User: The target is a nitroreductase family deazaflavin-dependent oxidoreductase from Actinomycetota.

Target sequence: MPVKLSRRVARFNRVVNNPIQRQYAWLLPPWIVVCHRGRKSGRLYRTPVNAYKRGGTLAIVILYGEESQWVRNVLAGGGQVVRAGRTYDLIEPRVLDPRTTAPISPVARFVGRLSQKLLVAELGGPLPGFGRGPGAKSA

Starting minibinder: MSKKEKIIKEAFDLAEKNIKKPKKAKIYLEIAQALIFIIGDPELEEKYKERAKRLLAKLEALQ

The two are predicted to dock like this:
Amino acid sequence: MPVKLSRRVARFNRVVNNPIQRQYAWLLPPWIVVCHRGRKSGRLYRTPVNAYKRGGTLAIVILYGEESQWVRNVLAGGGQVVRAGRTYDLIEPRVLDPRTTAPISPVARFVGRLSQKLLVAELGGPLPGFGRGPGAKSA
Amino acid sequence: MSKKEKIIKEAFDLAEKNIKKPKKAKIYLEIAQALIFIIGDPELEEKYKERAKRLLAKLEALQ
Repeated sequence: MPVKLSRRVARFNRVVNNPIQRQYAWLLPPWIVVCHRGRKSGRLYRTPVNAYKRGGTLAIVILYGEESQWVRNVLAGGGQVVRAGRTYDLIEPRVLDPRTTAPISPVARFVGRLSQKLLVAELGGPLPGFGRGPGAKSA
Repeated sequence: MSKKEKIIKEAFDLAEKNIKKPKKAKIYLEIAQALIFIIGDPELEEKYKERAKRLLAKLEALQ
């Protein structure tokens, strides 16, 4: 037993727990869920992200190194977002520098400096109903 | 100092710089807290935890 006592390994697992984020992102701003389709497969994907709404404009944070699939899918085929239990269409999604003249949240403008990129869209809807949005697994 | 930490520090500095304009200072404090949350670095979270608490308390006392 002495080897076990001398081998205390500090387990600092500070990685964000993605399953918990995915479970509640549709409900808790500034988290949202982006619903997007693969460019070749057509498969529906759900990606939790941070976003800031100002009036009818949504600015979604693009983190360095995390943007390739969901951003490309949205730019190619559009998408929807679920925010606070309501589903919205993304209208004219585009990638902008946070210094854009578009009427985005000041919080998004400052936070966007992390990567110098935001996905900006106008919101269509909300669609009727409260829920997790398209592609969510039912209970 | 990393780029991420520089941006966090700037948001806190702006909140303090604007302490006499509490609405503006609260926005910068919200930005600083959002940056810490989004980045998710536990060392940066711990480093700025007490500064965030003191600024919030100061702003609430001025209201």

Every structure and effect on binding here is computed, a presumably sensible estimate rather than a measurement.

What does the binder mutation Q33→G do?

Advisor: Q33, in helix 2, has no steady contact with the target. The mutant ranks far worse and cannot be placed reliably, so the starting design remains the template, the best so far. Contacts do not explain this, though glycine may weaken the helix.

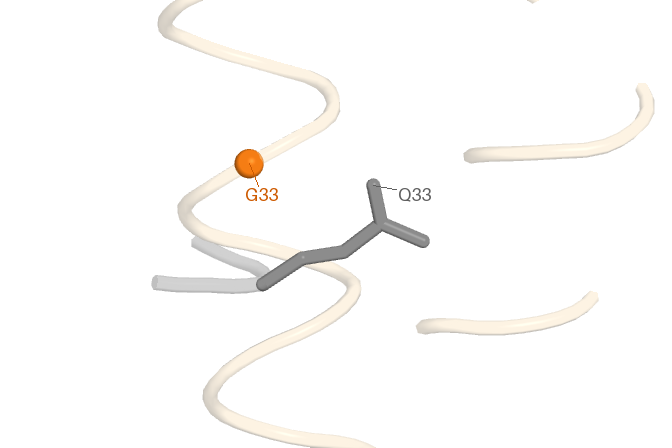
Q33→G overlaid on the template's pose, with the old side chain gray and the new orange; target residues, blue in close-ups, are too distant to appear. The close-ups each come from a single predicted structure, whose polar contacts are dashed; the text counts only contacts that most of the models share.

User: What about L35→F?

Advisor: L35 in helix 2 rests against the target's hydrophobic F110, V111 and L114. Phenylalanine is predicted to destabilize the complex greatly. No clear binding arrangement emerges, perhaps because the rigid ring is too bulky for this spot.

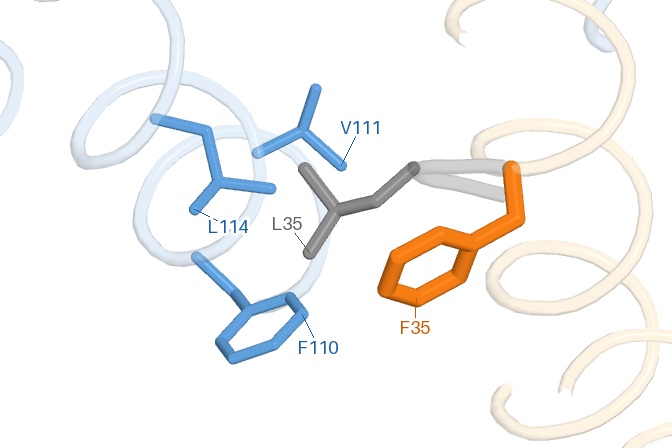
L35→F with target F110, V111 and L114.

User: And I7→V + I39→M?

Advisor: I7 in helix 1 touches target F110, R113 and L114, and I39 in helix 2 also meets L114. The pair is computed to be highly unfavorable, leaving the binder's position uncertain. Shorter valine or more flexible methionine could loosen the packing around L114, but their effects cannot be separated.

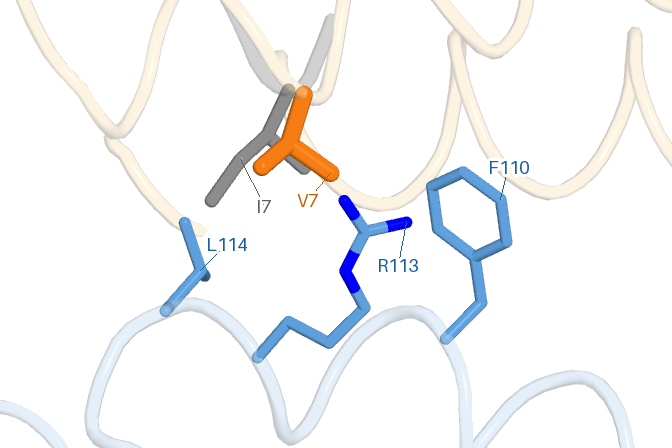
I7→V overlaid on the template's pose, with target F110, R113 and L114.

User: How does Y28→Q fare?

Advisor: Y28 in helix 2 lies against target F110. The mutant is far inferior by the score and has no dependable placement. Polar glutamine probably cannot replace the ring's broad packing surface.

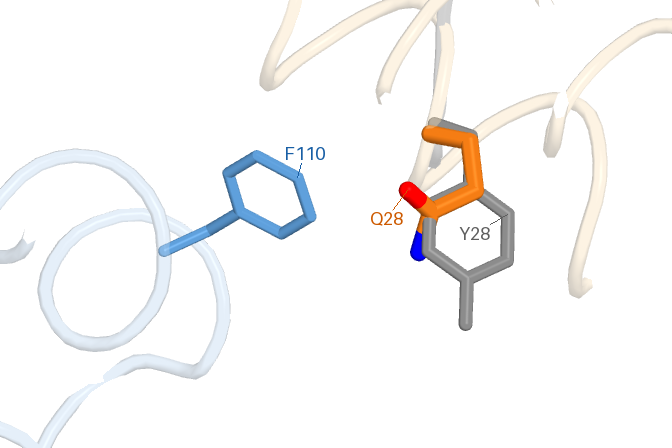
Y28→Q overlaid on the template's pose, with target F110.

User: What happens with F37→W?

Advisor: F37 in helix 2 contacts target W31. The mutation is predicted to improve binding greatly, and this mutant becomes the template. Tryptophan keeps that contact and adds target N50, so its larger ring probably covers more of the surface.

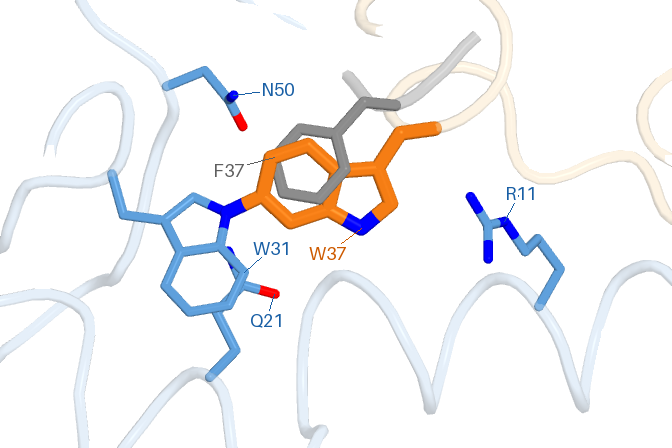
F37→W with target R11, Q21, W31 and N50.

User: And I7→Y + A52→K?

Advisor: I7 sits against target F110, R113 and L114, while A52 in helix 3 has no steady partner. The mutant ranks better, and both mutations enter the template. Y7 keeps the same neighbors, and K52 makes no lasting contact. Binder E30 gains target V107, while binder L14 and W37 lose target F110 and W31, respectively. Tyrosine may fill its site more fully, but neither mutation can be credited alone.

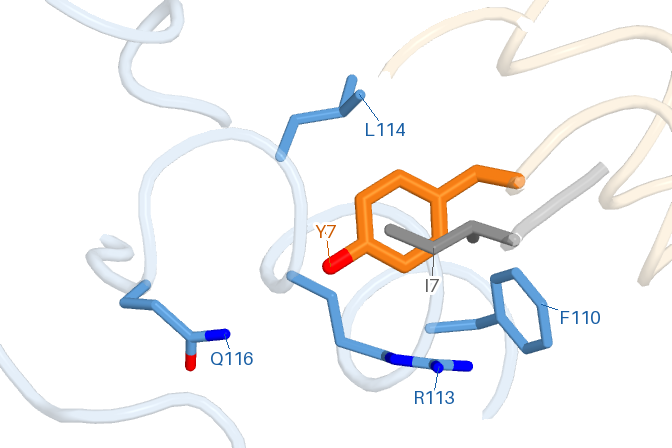
I7→Y with target F110, R113, L114 and Q116.

User: What about K4→T + A34→M?

Advisor: K4 in helix 1 grazes target L114, and A34 in helix 2 lightly brushes target Y52, V107 and V111. Together the mutations are predicted to impair binding severely, with no reliable docking. Methionine may crowd a space suited to alanine, although threonine could also contribute.

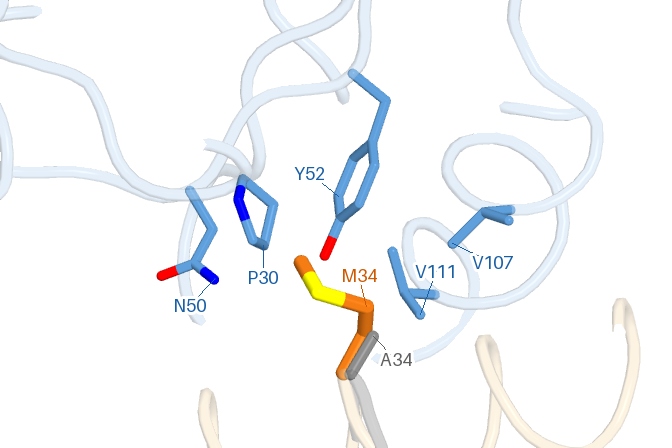
A34→M overlaid on the template's pose, with target P30, N50, Y52, V107 and V111.

User: What does K4→Y do?

Advisor: K4 only just reaches target L114. This mutant ranks worse, so lysine stays. Tyrosine makes fuller contact with L114, but binder P42 loses target R11, suggesting that the local gain comes at a cost elsewhere.

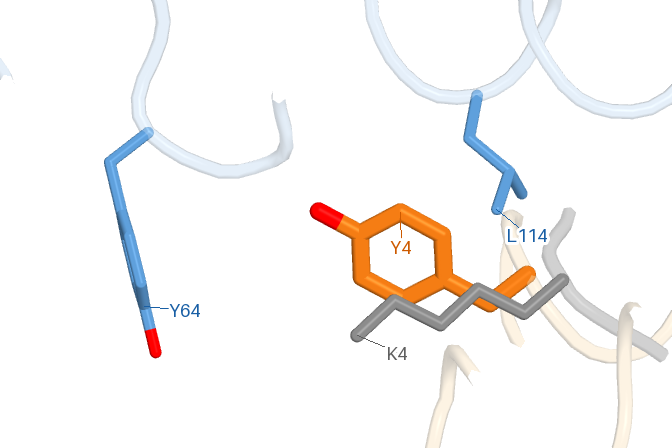
K4→Y with target Y64 and L114.

User: And I38→M?

Advisor: I38 in helix 2 nestles among target N50, V61, V111 and L114. Methionine is computed to be very unfavorable, and the arrangement becomes uncertain. This mostly hydrophobic site seems to prefer a compact, branched side chain.

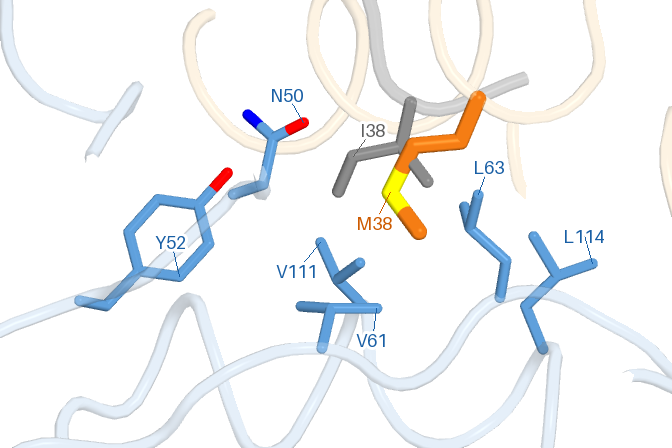
I38→M with target N50, Y52, V61, L63, V111 and L114.

User: How about E30→S?

Advisor: E30 in helix 2 leans on target V107. The mutation is predicted to destabilize the complex strongly. The binder shifts, with S30 skimming target W26 and L27. Binder K26 and L29 gain W26 and Q33 gains L27, but binder Y7, W37 and I38 lose target F110, P30 and V111, respectively. Serine may be too short to support the earlier fit.

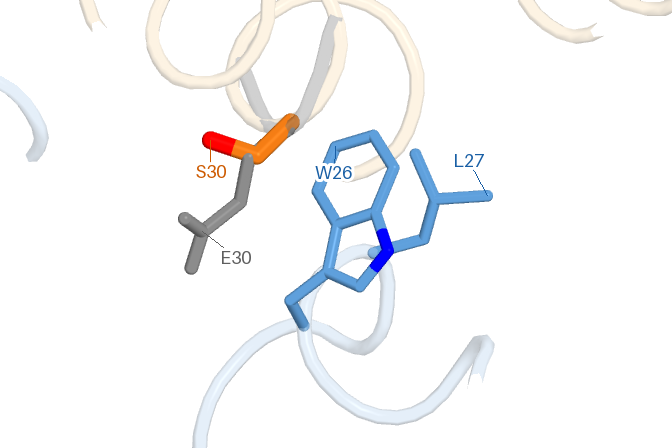
E30→S with target W26 and L27, the old binder overlaid on the new pose.

User: What does Q33→G do on the current template?

Advisor: Q33 still lacks a steady target contact. Here the mutant is superior by the score and becomes the template. The binder shifts, G33 lightly touches target L27, and binder K26, L29 and E30 gather on target W26. Binder W37 gives up target P30, and I38 loses target N50 and V111. Removing the side chain may allow a closer approach that pays off only with the intervening mutations, since the same change ranks far worse on the starting design.

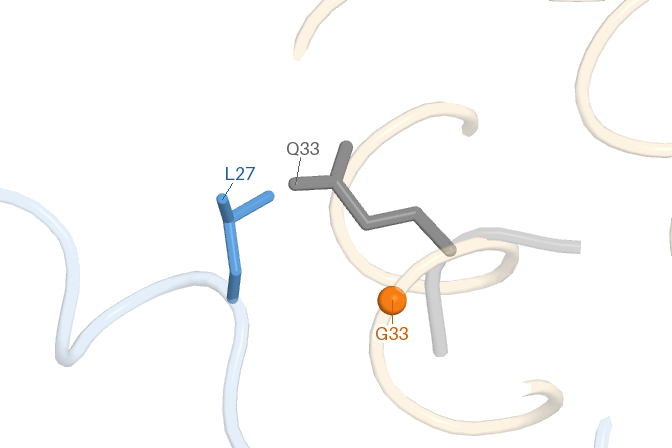
Q33→G with target L27.

User: And Y7→F + A34→G?

Advisor: Y7 contacts target F110, R113 and L114. A34 now touches target P29 and forms a backbone-to-backbone hydrogen bond with target L27. The mutant ranks far worse, with no trustworthy placement. A second glycine beside G33 may loosen the helix and remove packing against P29, though this pair alone cannot establish that.

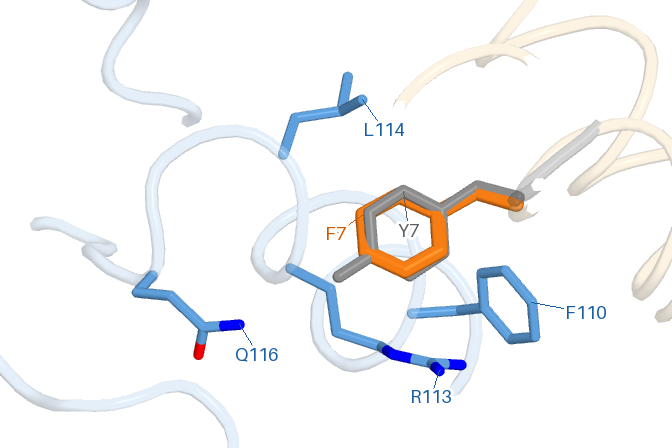
Y7→F overlaid on the template's pose, with target F110, R113, L114 and Q116.

User: What about I39→K?

Advisor: I39 rests on target L114. Lysine is predicted to impair binding greatly, leaving the binder without a clear position. It probably puts a charge on a hydrophobic patch, with possible repulsion from target R8.

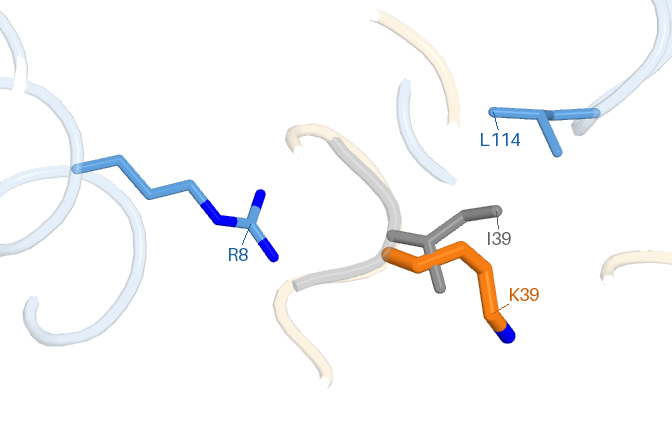
I39→K overlaid on the template's pose, with target R8 and L114.

User: How does Y7→F fare alone?

Advisor: Y7 lies against target F110, R113 and L114. The mutant ranks about the same, so the template keeps tyrosine. Phenylalanine retains those partners, although binder I38 loses L114. The hydroxyl appears dispensable, which points to A34→G as the likely problem in the earlier pair.

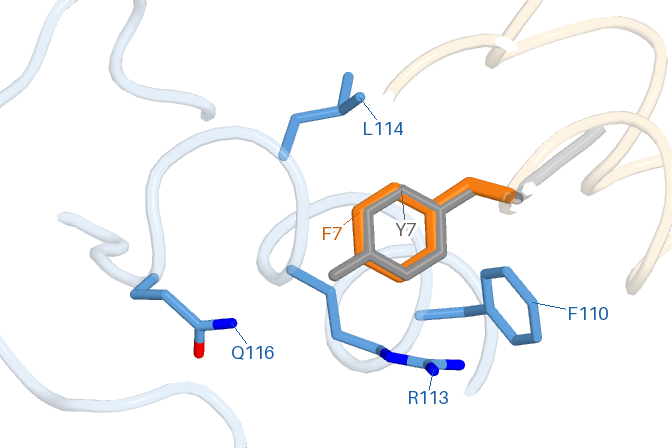
Y7→F with target F110, R113, L114 and Q116.

User: And K4→R?

Advisor: K4 has just a glancing contact with target L114. Predicted binding is essentially unchanged, and the template stands. Arginine finds no steady partner, consistent with a charge-preserving swap at the interface's edge.

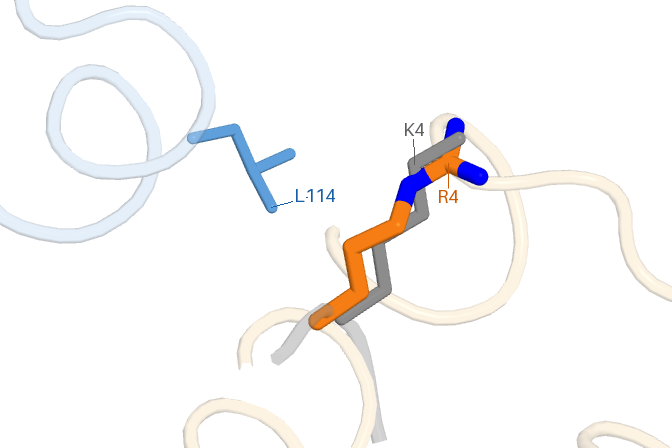
K4→R with target L114.

User: What happens with L29→V?

Advisor: L29 in helix 2 presses against target W26. Valine is computed to be strongly unfavorable and makes no steady contact. The binder shifts and its I38 regains target N50, but its K26 and E30 leave W26, and its A34 loses the hydrogen bond to target L27. Leucine's reach and greater helix preference probably help hold this region in place.

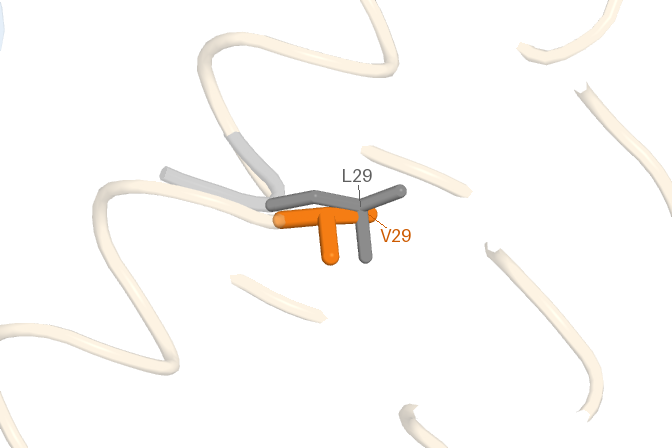
L29→V, the old binder overlaid on the new pose, with no target residue near enough to draw.

User: And Y7→L + L56→R?

Advisor: Y7 touches target F110, R113 and L114, and L56 in helix 3 touches target W26 and L27. The mutant is about level by the score and is not kept. L7 loses F110 but holds the others, while R56 has no steady contact. In a shifted pose, binder K26, L29 and E30 leave W26, binder Y28 gains F110, and binder W37 gains target N18 and Q21. These gains may offset the losses.

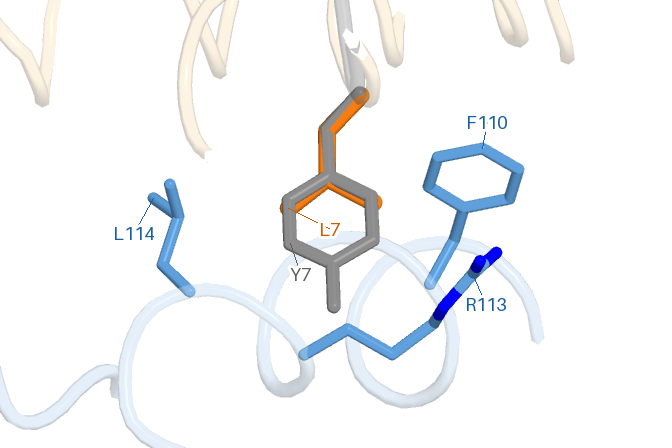
Y7→L with target F110, R113 and L114, the old binder overlaid on the new pose.

User: Which design is best overall?

Advisor: The template carrying I7→Y + Q33→G + F37→W + A52→K, which ranks far better than the start and has a confidently predicted interface.

Its sequence: MSKKEKYIKEAFDLAEKNIKKPKKAKIYLEIAGALIWIIGDPELEEKYKERKKRLLAKLEALQ

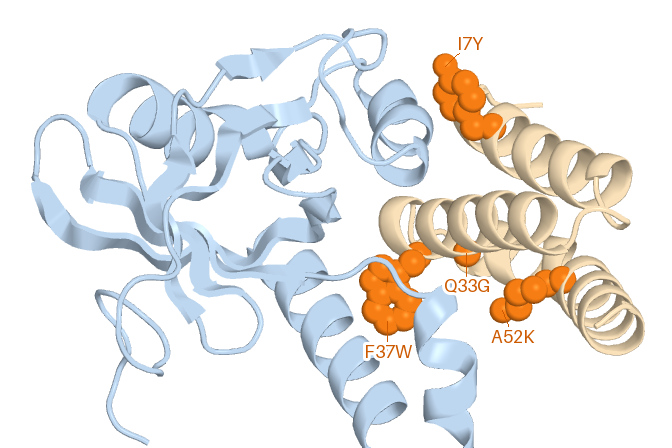
The final complex, with the target pale blue, the binder pale orange and side chains differing from the start as orange spheres.

User: What does this target want from a binder?

Advisor: The predictions favor hydrophobic cover for target V107, F110, V111 and L114, supplied by binder Y7, A11, I31, L35, I38 and I39. Phenylalanine serves about equally at position 7. Acidic binder E10 and E45 add salt bridges to target R113 and R11, respectively.

They also favor tryptophan at binder position 37, which ends up among target R8, R11, F12, L28 and P29. Binder K26, L29, E30 and L56 surround target W26, and small A34 allows a backbone hydrogen bond to target L27. Glycine at binder position 33 is favored only with the other retained mutations present.

On the binder, the predictions argue against phenylalanine at 35, methionine at 38, lysine at 39, tyrosine at 4, and the smaller replacements tried at 28, 29 and 30. Replacing A34 also looks risky, though that evidence comes from paired mutations.